# Nanobody variants against Bacillaceae CheW

The nanobody covers a largely nonpolar surface on CheW, a chemotaxis protein from Bacillaceae. The site takes in a proline-containing loop, strands bearing valine and leucine side chains, and a helix near the C terminus together with the tail that follows it.

Target sequence: MSNNLEKLIVFTSGEQQYGLPLSQLLSIERVKNIATVPNTPAVIEGVILVRGELIAVVDMKNVFEQIKTEDSIHTRLLVCKWEDKSVALLVEEASDIVQVEGDAFQDLQEQSIDRSFSKQLVQMGDRFVTMVDLKAFIAFLETECLAS

Starting nanobody: EVQLVESGGGVVQPGGSLRLSCAASGFSFRSVIMYWYRQAAGIERELIASIISSWLTNYVDSVKGRFTISRDNSENTMYLQMNSLRAEDTGLYYCAADHQAPGEPWELYWGQGTLVTVSS

Here is the predicted structure of the unmutated complex.
């Protein structure tokens, strides 16, 4: 059990801020050398090699808004891992690493849940950060690509 | 040298099953995207399945639910399990690997193909 599930990496895609537990973040990389993969869902930008491992790159703006992320000096890849599965999240900006109290998390009501992997918000002063549930996000990706 | 060798093709009745293998050598297997393509007579070679790393797979609609791609990195081998075969699945099946050597662009390598015939 992680001793600090309340530390978050906050990132920006579109006009929204999103967060992940810091314990699931392996590294933040600059965007380069992404190879395209034919016949994948549009949210799969391609693949990169990170320390000899091939890791899929997912465009988070495309996931949430169906608009491709434009490359810039601020774009980053968040290399994340849940169990033995790694994925790189392409984001417009990696904003902050923050620590929040457990009572800052708020579950969305069921009629407000738009995506299986985005069921919580965190209030941080004046702003809200949408949590990405990495386990559920990986399951979403598997569903988009898997056969039975 | 890079080599991809398919095996497991044969003649099978409709509704039957086959398992294809693709043995790979000459590159780091963990660092490649692996694909299955097929080619029916008179038709261009078509992609049917791909696998990124050990867990992220993708399929064309015509094979979803019937075919399963997998890989065994310890044996440098990719597989295609084909179930509920139909006459339209008849063709030459190729494995392919998309590999990047350090400092080089991505390169696509092909096997020789293995024939699958689905007929009564």

All structures and binding effects described here are predictions, and none has been measured. Residues are numbered sequentially along each chain, without an antibody numbering scheme. The variants form a ranked series in which each round is compared with the parent sequence, the best design up to that point.

## CDR1 and CDR2 against the strands and helix

Round 1 combines S31D, S53K and Y59F, and predicted binding is much weaker. In the parent sequence, binder Ser31 grazes target Leu49, Gly52 and Leu54, binder Ser53 grazes the same Leu54, and binder Tyr59 rests on target Leu146. The variant cannot be placed reliably on CheW. Two new charges beside nonpolar side chains may be responsible, although the mutations are not tested separately.

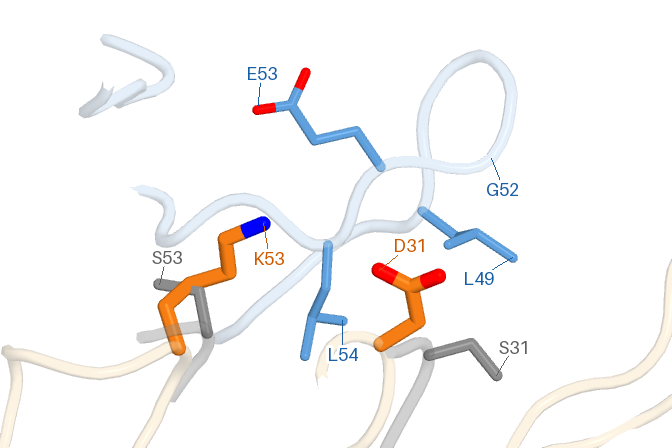
S31D and S53K near target Leu49, Gly52, Glu53 and Leu54, with old side chains in gray, new ones in orange and target residues in blue. In every panel, a dashed line is a polar contact in that particular model; the description keeps to bonds found in a majority of the models.

With R30I, Y35W and W55L in round 2, the modelled interface deteriorates sharply. Binder Trp55 normally lies against target Lys85 and the helix residues Ile138, Leu141 and Glu142. Binder Tyr35 meets target Pro38, while binder Arg30 only skims target Leu54. No dependable pose emerges. Leucine may cover too little of the helix, or tryptophan may crowd the proline.

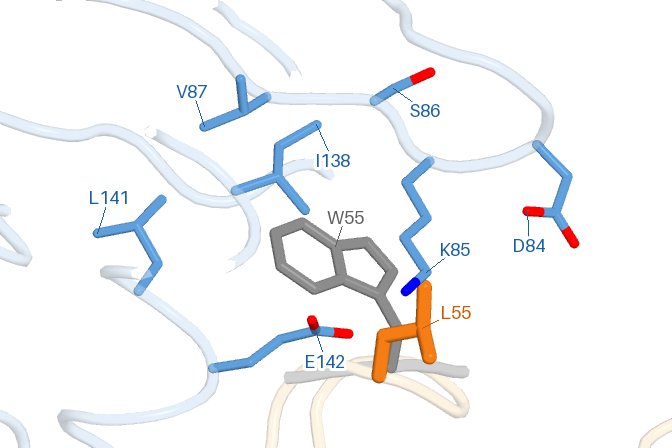
W55L laid onto the parent's pose, among target Asp84, Lys85, Ser86, Val87, Ile138, Leu141 and Glu142.

Round 3 brings S31F, V32Q and W55E, which together are expected to hurt badly. Binder Ser31 and Val32 make only marginal contact in the parent sequence, whereas W55E replaces a broad ring with a carboxylate near target Ile138 and Glu142. Lost packing and charge repulsion are plausible, but the variant's position is too uncertain to show either.

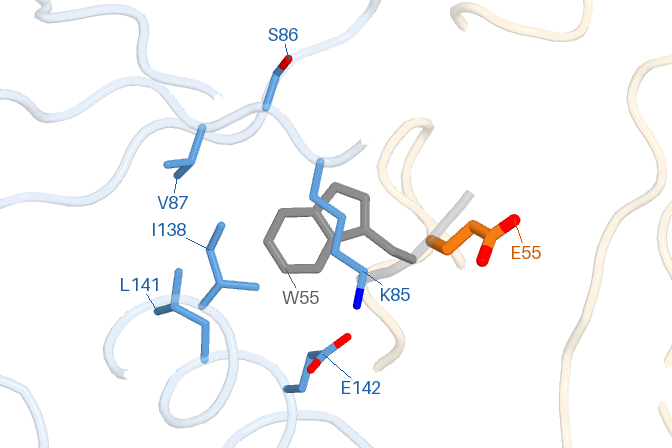
W55E superimposed on the parent's pose, beside target Lys85, Ser86, Val87, Ile138, Leu141 and Glu142.

In round 4, R30S, S50G and S53G leave predicted binding essentially unchanged. Binder Ser30 hydrogen-bonds to the backbone of target Gly52 and pairs its own backbone with that of target Leu54. The glycines replace serines that hardly reach CheW. Binder Trp55 gains a hydrogen bond to the target Ser86 backbone, but binder Ile33 loses target Val47, and binder Tyr35 and Leu47 both lose target Pro38. Gains and losses appear to cancel, and the parent sequence is kept.

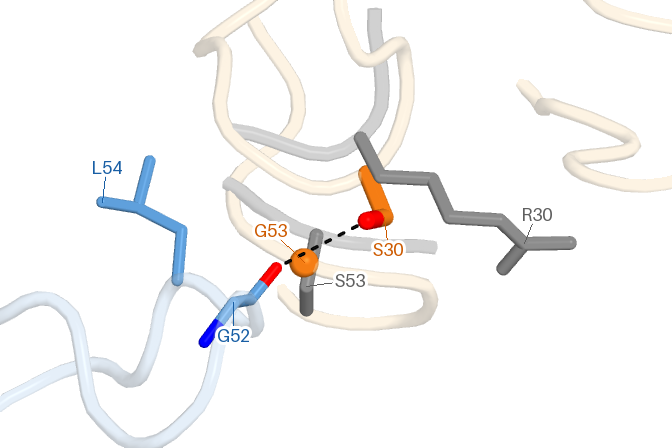
R30S and S53G beside target Gly52 and Leu54.

## CDR2 and its neighbors between the strands and tail

Round 5 makes the single mutation N58D, which is predicted to impair binding severely. Binder Asn58 hydrogen-bonds to the backbone of target Asn39 and sits against target Cys145, and with aspartate there is no trustworthy pose. The two side chains are almost the same shape, so the likely cause is chemical. Aspartate cannot donate a side-chain hydrogen bond, and its charge is costly to remove from water.

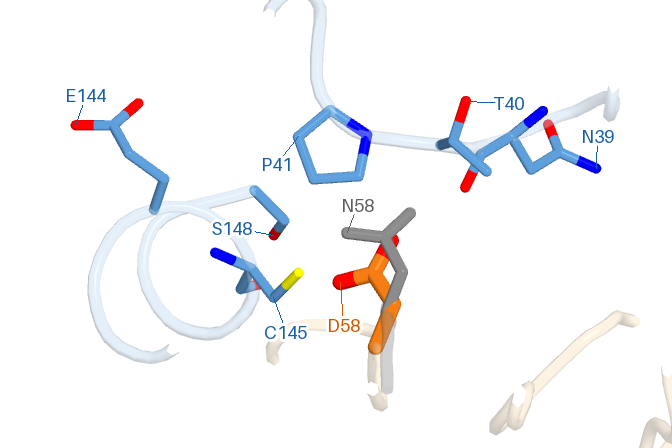
N58D among target Asn39, Thr40, Pro41, Glu144, Cys145 and Ser148.

W55S, T57Y and W106F make up round 6, and predicted binding is far weaker. In the parent sequence, binder Trp106 covers target Ala35, Val47 and Leu54, and binder Thr57 just reaches target Cys145 and Leu146. The variant finds no convincing placement. Shrinking both Trp55 and Trp106 of the binder probably removes much nonpolar contact, though the added tyrosine could also interfere.

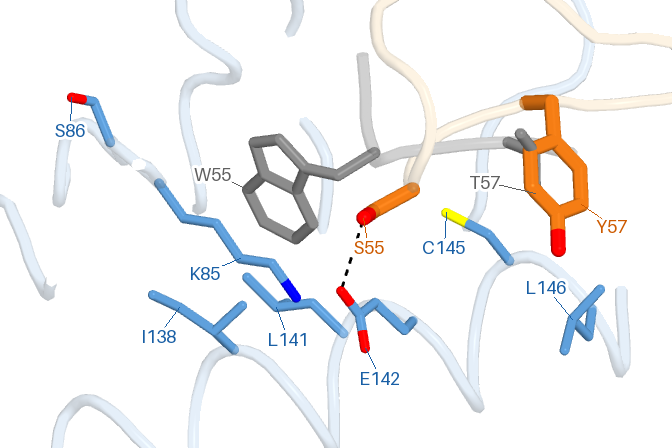
W55S and T57Y with target Lys85, Ser86, Ile138, Leu141, Glu142, Cys145 and Leu146.

Round 7 introduces N58E, Y59W and Q100W, and the modelled interface deteriorates. The mutations put a charge at binder position 58, enlarge the ring that meets target Leu146, and add bulk where binder Gln100 brushes target Leu49. The new pose is uncertain, so contacts cannot explain why the loss is smaller than with N58D alone.

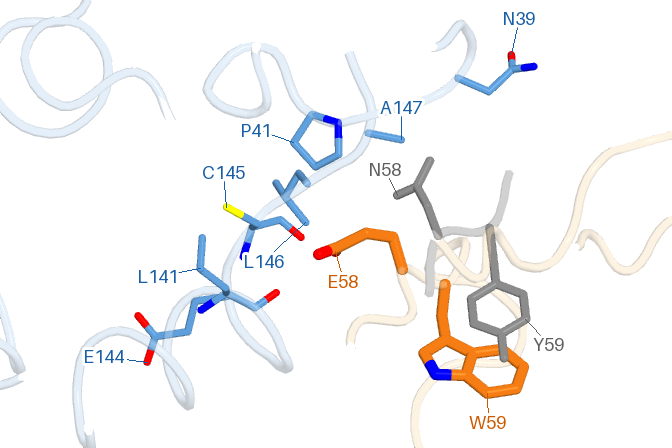
N58E and Y59W near target Asn39, Pro41, Leu141 and Glu144 through Ala147.

Round 8 tests I52G alone, a mutation expected to hurt greatly. Binder Ile52 nestles against target Val37 and Val47, and the glycine variant has no reliable pose. Removing the side chain presumably leaves a gap over the two valines and may also loosen CDR2.

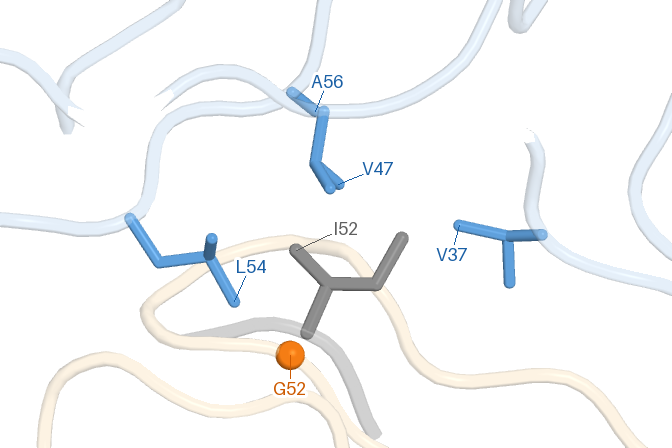
I52G laid onto the parent's pose, facing target Val37, Val47, Leu54 and Ala56.

After S31M, Y35K and L56D in round 9, predicted binding is much weaker. Binder Leu56 ordinarily touches target Leu141 and Cys145, and binder Tyr35 lies on target Pro38. Charged replacements would suit both spots poorly, which may matter more than methionine at the periphery. No credible pose is available to check this.

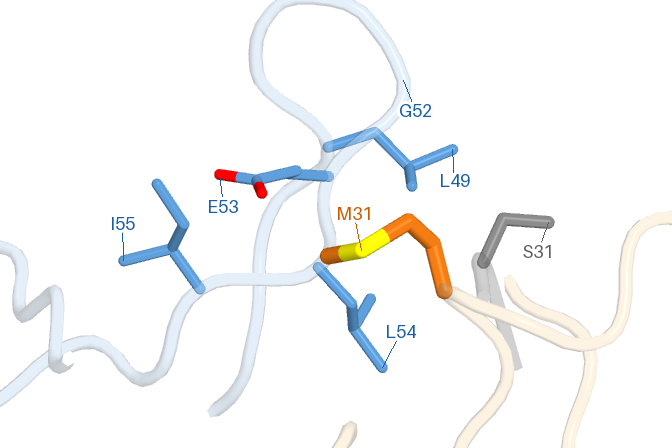
S31M overlaid on the parent's pose, near target Leu49 and Gly52 through Ile55.

Round 10, with S31V, N58K and Y59L, is predicted to impair binding heavily. Lysine brings a long, charged side chain to the spot between target Asn39 and Cys145, and leucine replaces the ring against target Leu146. The variant's placement is unresolved. The result fits an aversion to either charge at binder position 58, without isolating it. The starting nanobody remains the parent sequence.

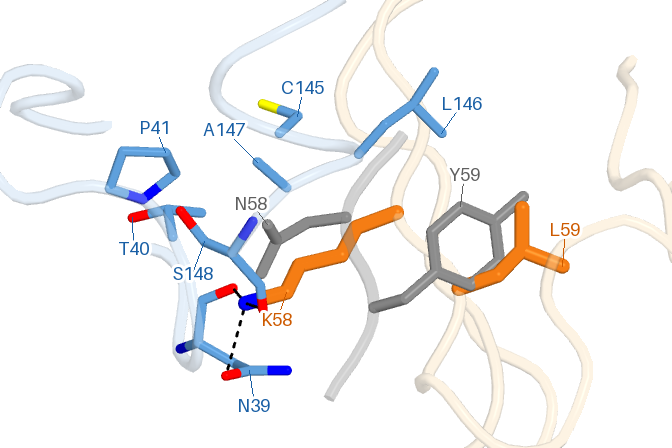
N58K and Y59L beside target Asn39 through Pro41 and Cys145 through Ser148.

## CDR3 at the proline-containing loop

Round 11 makes D98W alone, and predicted binding is much stronger. Binder Asp98 scarcely reaches target Thr36, whereas tryptophan hydrogen-bonds to that residue's backbone and lies across target Val37 and Pro38. A large ring seems to suit this nonpolar stretch better than a short acid does.

Binder Arg30 and Ser53 also gain hydrogen bonds to the target Leu54 backbone, and binder Trp55 gains one to the target Ser86 backbone. Binder Tyr35 and Leu47 give up their packing against target Pro38, as does binder Ile52 against target Val37. D98W is carried forward into the parent sequence.

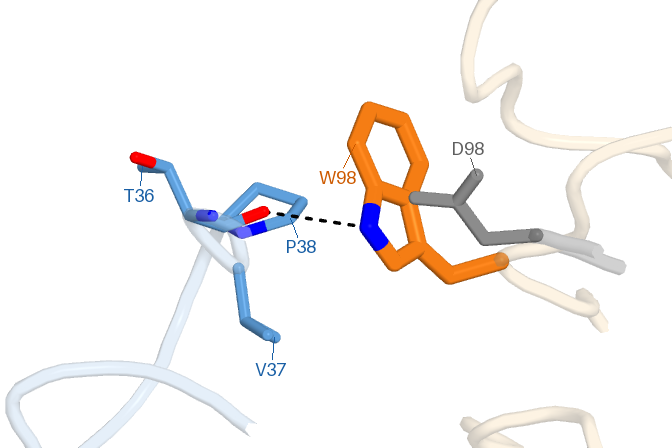
D98W beside target Thr36, Val37 and Pro38.

## The helix, the tail and the CDR1 rim

In round 12, W55L by itself makes the modelled interface deteriorate drastically. Binder Trp55 now contacts target Lys85, Ser86, Ile138 and Glu142 and hydrogen-bonds to the Ser86 backbone. The leucine variant cannot be positioned with confidence. Hydrophobicity alone appears insufficient here, since leucine has neither the broad face nor the NH donor of the indole ring.

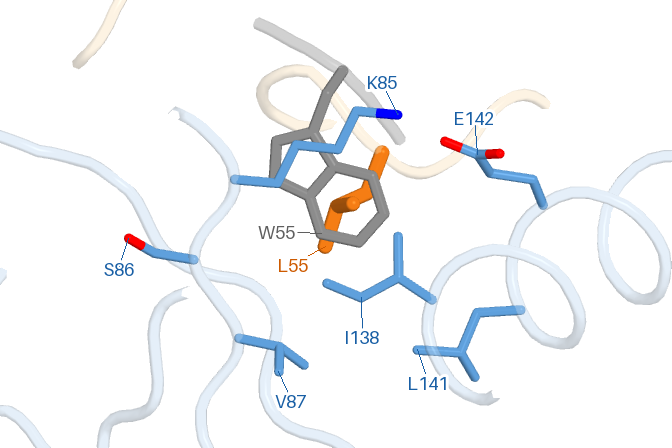
W55L among target Lys85, Ser86, Val87, Ile138, Leu141 and Glu142.

Round 13 combines R30I, Y35L and N58D, and predicted binding is far weaker. Binder position 30 loses its backbone pairing with target Leu54, and binder Leu35 lacks the tyrosine's hydrogen bond to the target Pro38 backbone. In this parent sequence, binder Asn58 touches target Pro41 and Leu146 and bonds to the backbones of target Leu141 and Glu144. Aspartate merely rests against target Thr40 and Cys145. Among other shifts, binder Trp98 leaves target Pro38 as binder Leu47 returns to it. Round 5 makes N58D a likely contributor.

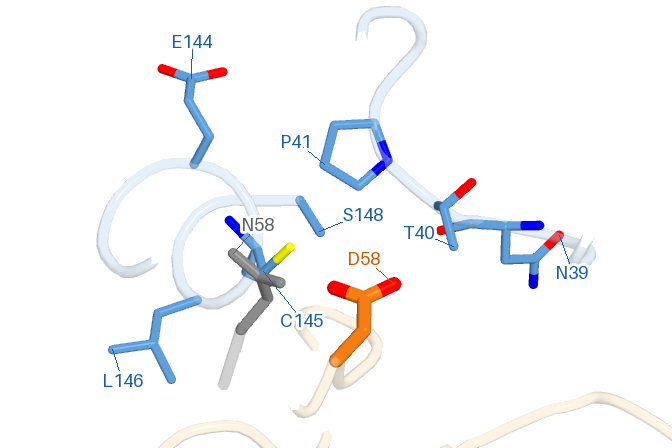
N58D with target Asn39, Thr40, Pro41, Glu144, Cys145, Leu146 and Ser148.

R30G, S31T and W55F, in round 14, are together expected to hurt. Binder Gly30 keeps the backbone bond to target Leu54, and binder Thr31 gains contact with target Leu49. Binder Phe55 still meets target Lys85, Ile138 and Glu142, but loses both packing and hydrogen bonding at target Ser86. Binder Ile52, Ser53 and Asn58 also shed contacts, although Asn58 gains a bond to the target Asn39 backbone. The loss is milder than with W55L, suggesting that another aromatic ring partly substitutes for tryptophan. The parent sequence stays as it is.

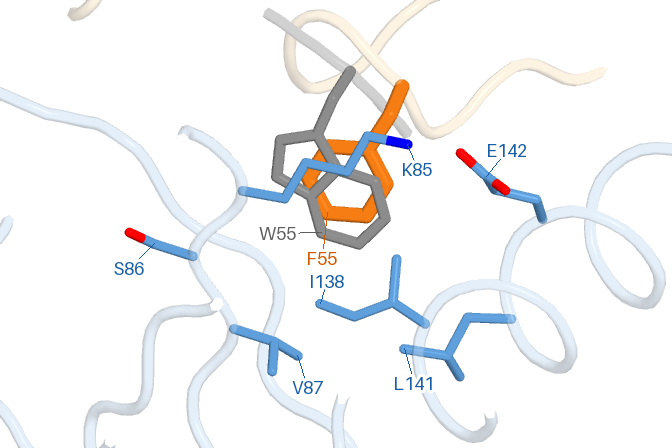
W55F facing target Lys85, Ser86, Val87, Ile138, Leu141 and Glu142.

Round 15 brings V32A, L56Y and N58I, a set predicted to improve binding. Binder Leu56 contacts target Leu141 and Glu142, whereas tyrosine keeps Leu141 and extends to target Ile44 and Ala56. Binder Ile58 gives up asparagine's hydrogen bonds but fits against target Thr40, Pro41 and Leu146. Binder position 32 stays marginal.

The framework engages too: binder Asp61 hydrogen-bonds to target Leu146 and Ser148, and binder Lys64 to the target Glu142 backbone. Binder Arg30 and Ile33 lose their hold on target Leu54, and binder Ile52 on target Ala56. No single mutation can take the credit, but the acceptance of isoleucine suggests that earlier trouble at position 58 owes more to charge than to lost hydrogen bonds. All three mutations are kept.

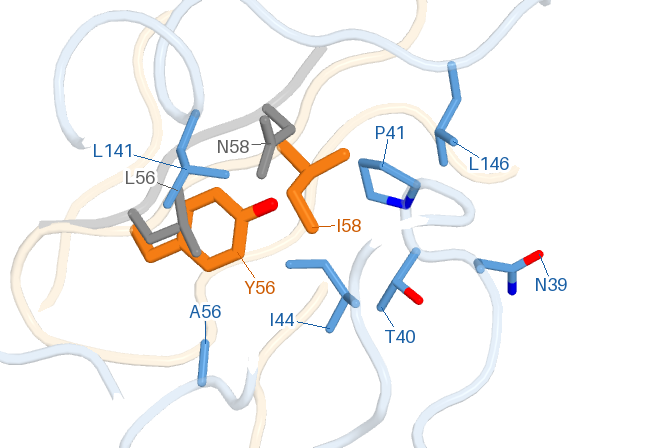
N58I and L56Y among target Asn39, Thr40, Pro41, Ile44, Ala56, Leu141 and Leu146.

## The whole interface

The best design of the series carries V32A, L56Y, N58I and D98W. Its predicted binding is much stronger than that of the starting nanobody, and its interface is modelled with confidence.

Final sequence: EVQLVESGGGVVQPGGSLRLSCAASGFSFRSAIMYWYRQAAGIERELIASIISSWYTIYVDSVKGRFTISRDNSENTMYLQMNSLRAEDTGLYYCAAWHQAPGEPWELYWGQGTLVTVSS

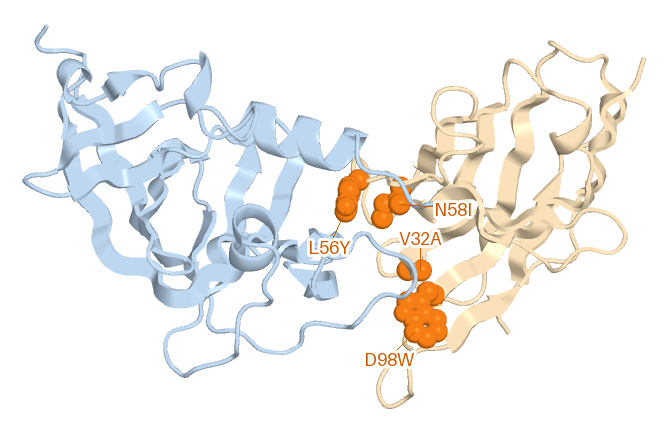
The final complex, with CheW in pale blue, the nanobody in pale orange and side chains that differ from the start as orange spheres.

The predictions favor tryptophan at binder positions 55 and 98, each supported by a single mutation. The first bridges the target helix and the strand at Ser86, and the second covers target Pro38. They also favor uncharged packing residues at binder positions 56 and 58, though tyrosine and isoleucine there are supported only as part of a set.

Binder Ile33, Leu47 and Trp106 add contact along the target's loop and strands, while binder Tyr59 through Asp61 follow its tail with packing and hydrogen bonds. Binder Ile52 is worth keeping, although the evidence comes from the starting design and its contacts later recede.

In the binder, the predictions argue against shrinking Trp55, placing glycine at 52 or putting aspartate at 58. Less certainly, they disfavor other charges at 58 and new charges facing the target's nonpolar side chains.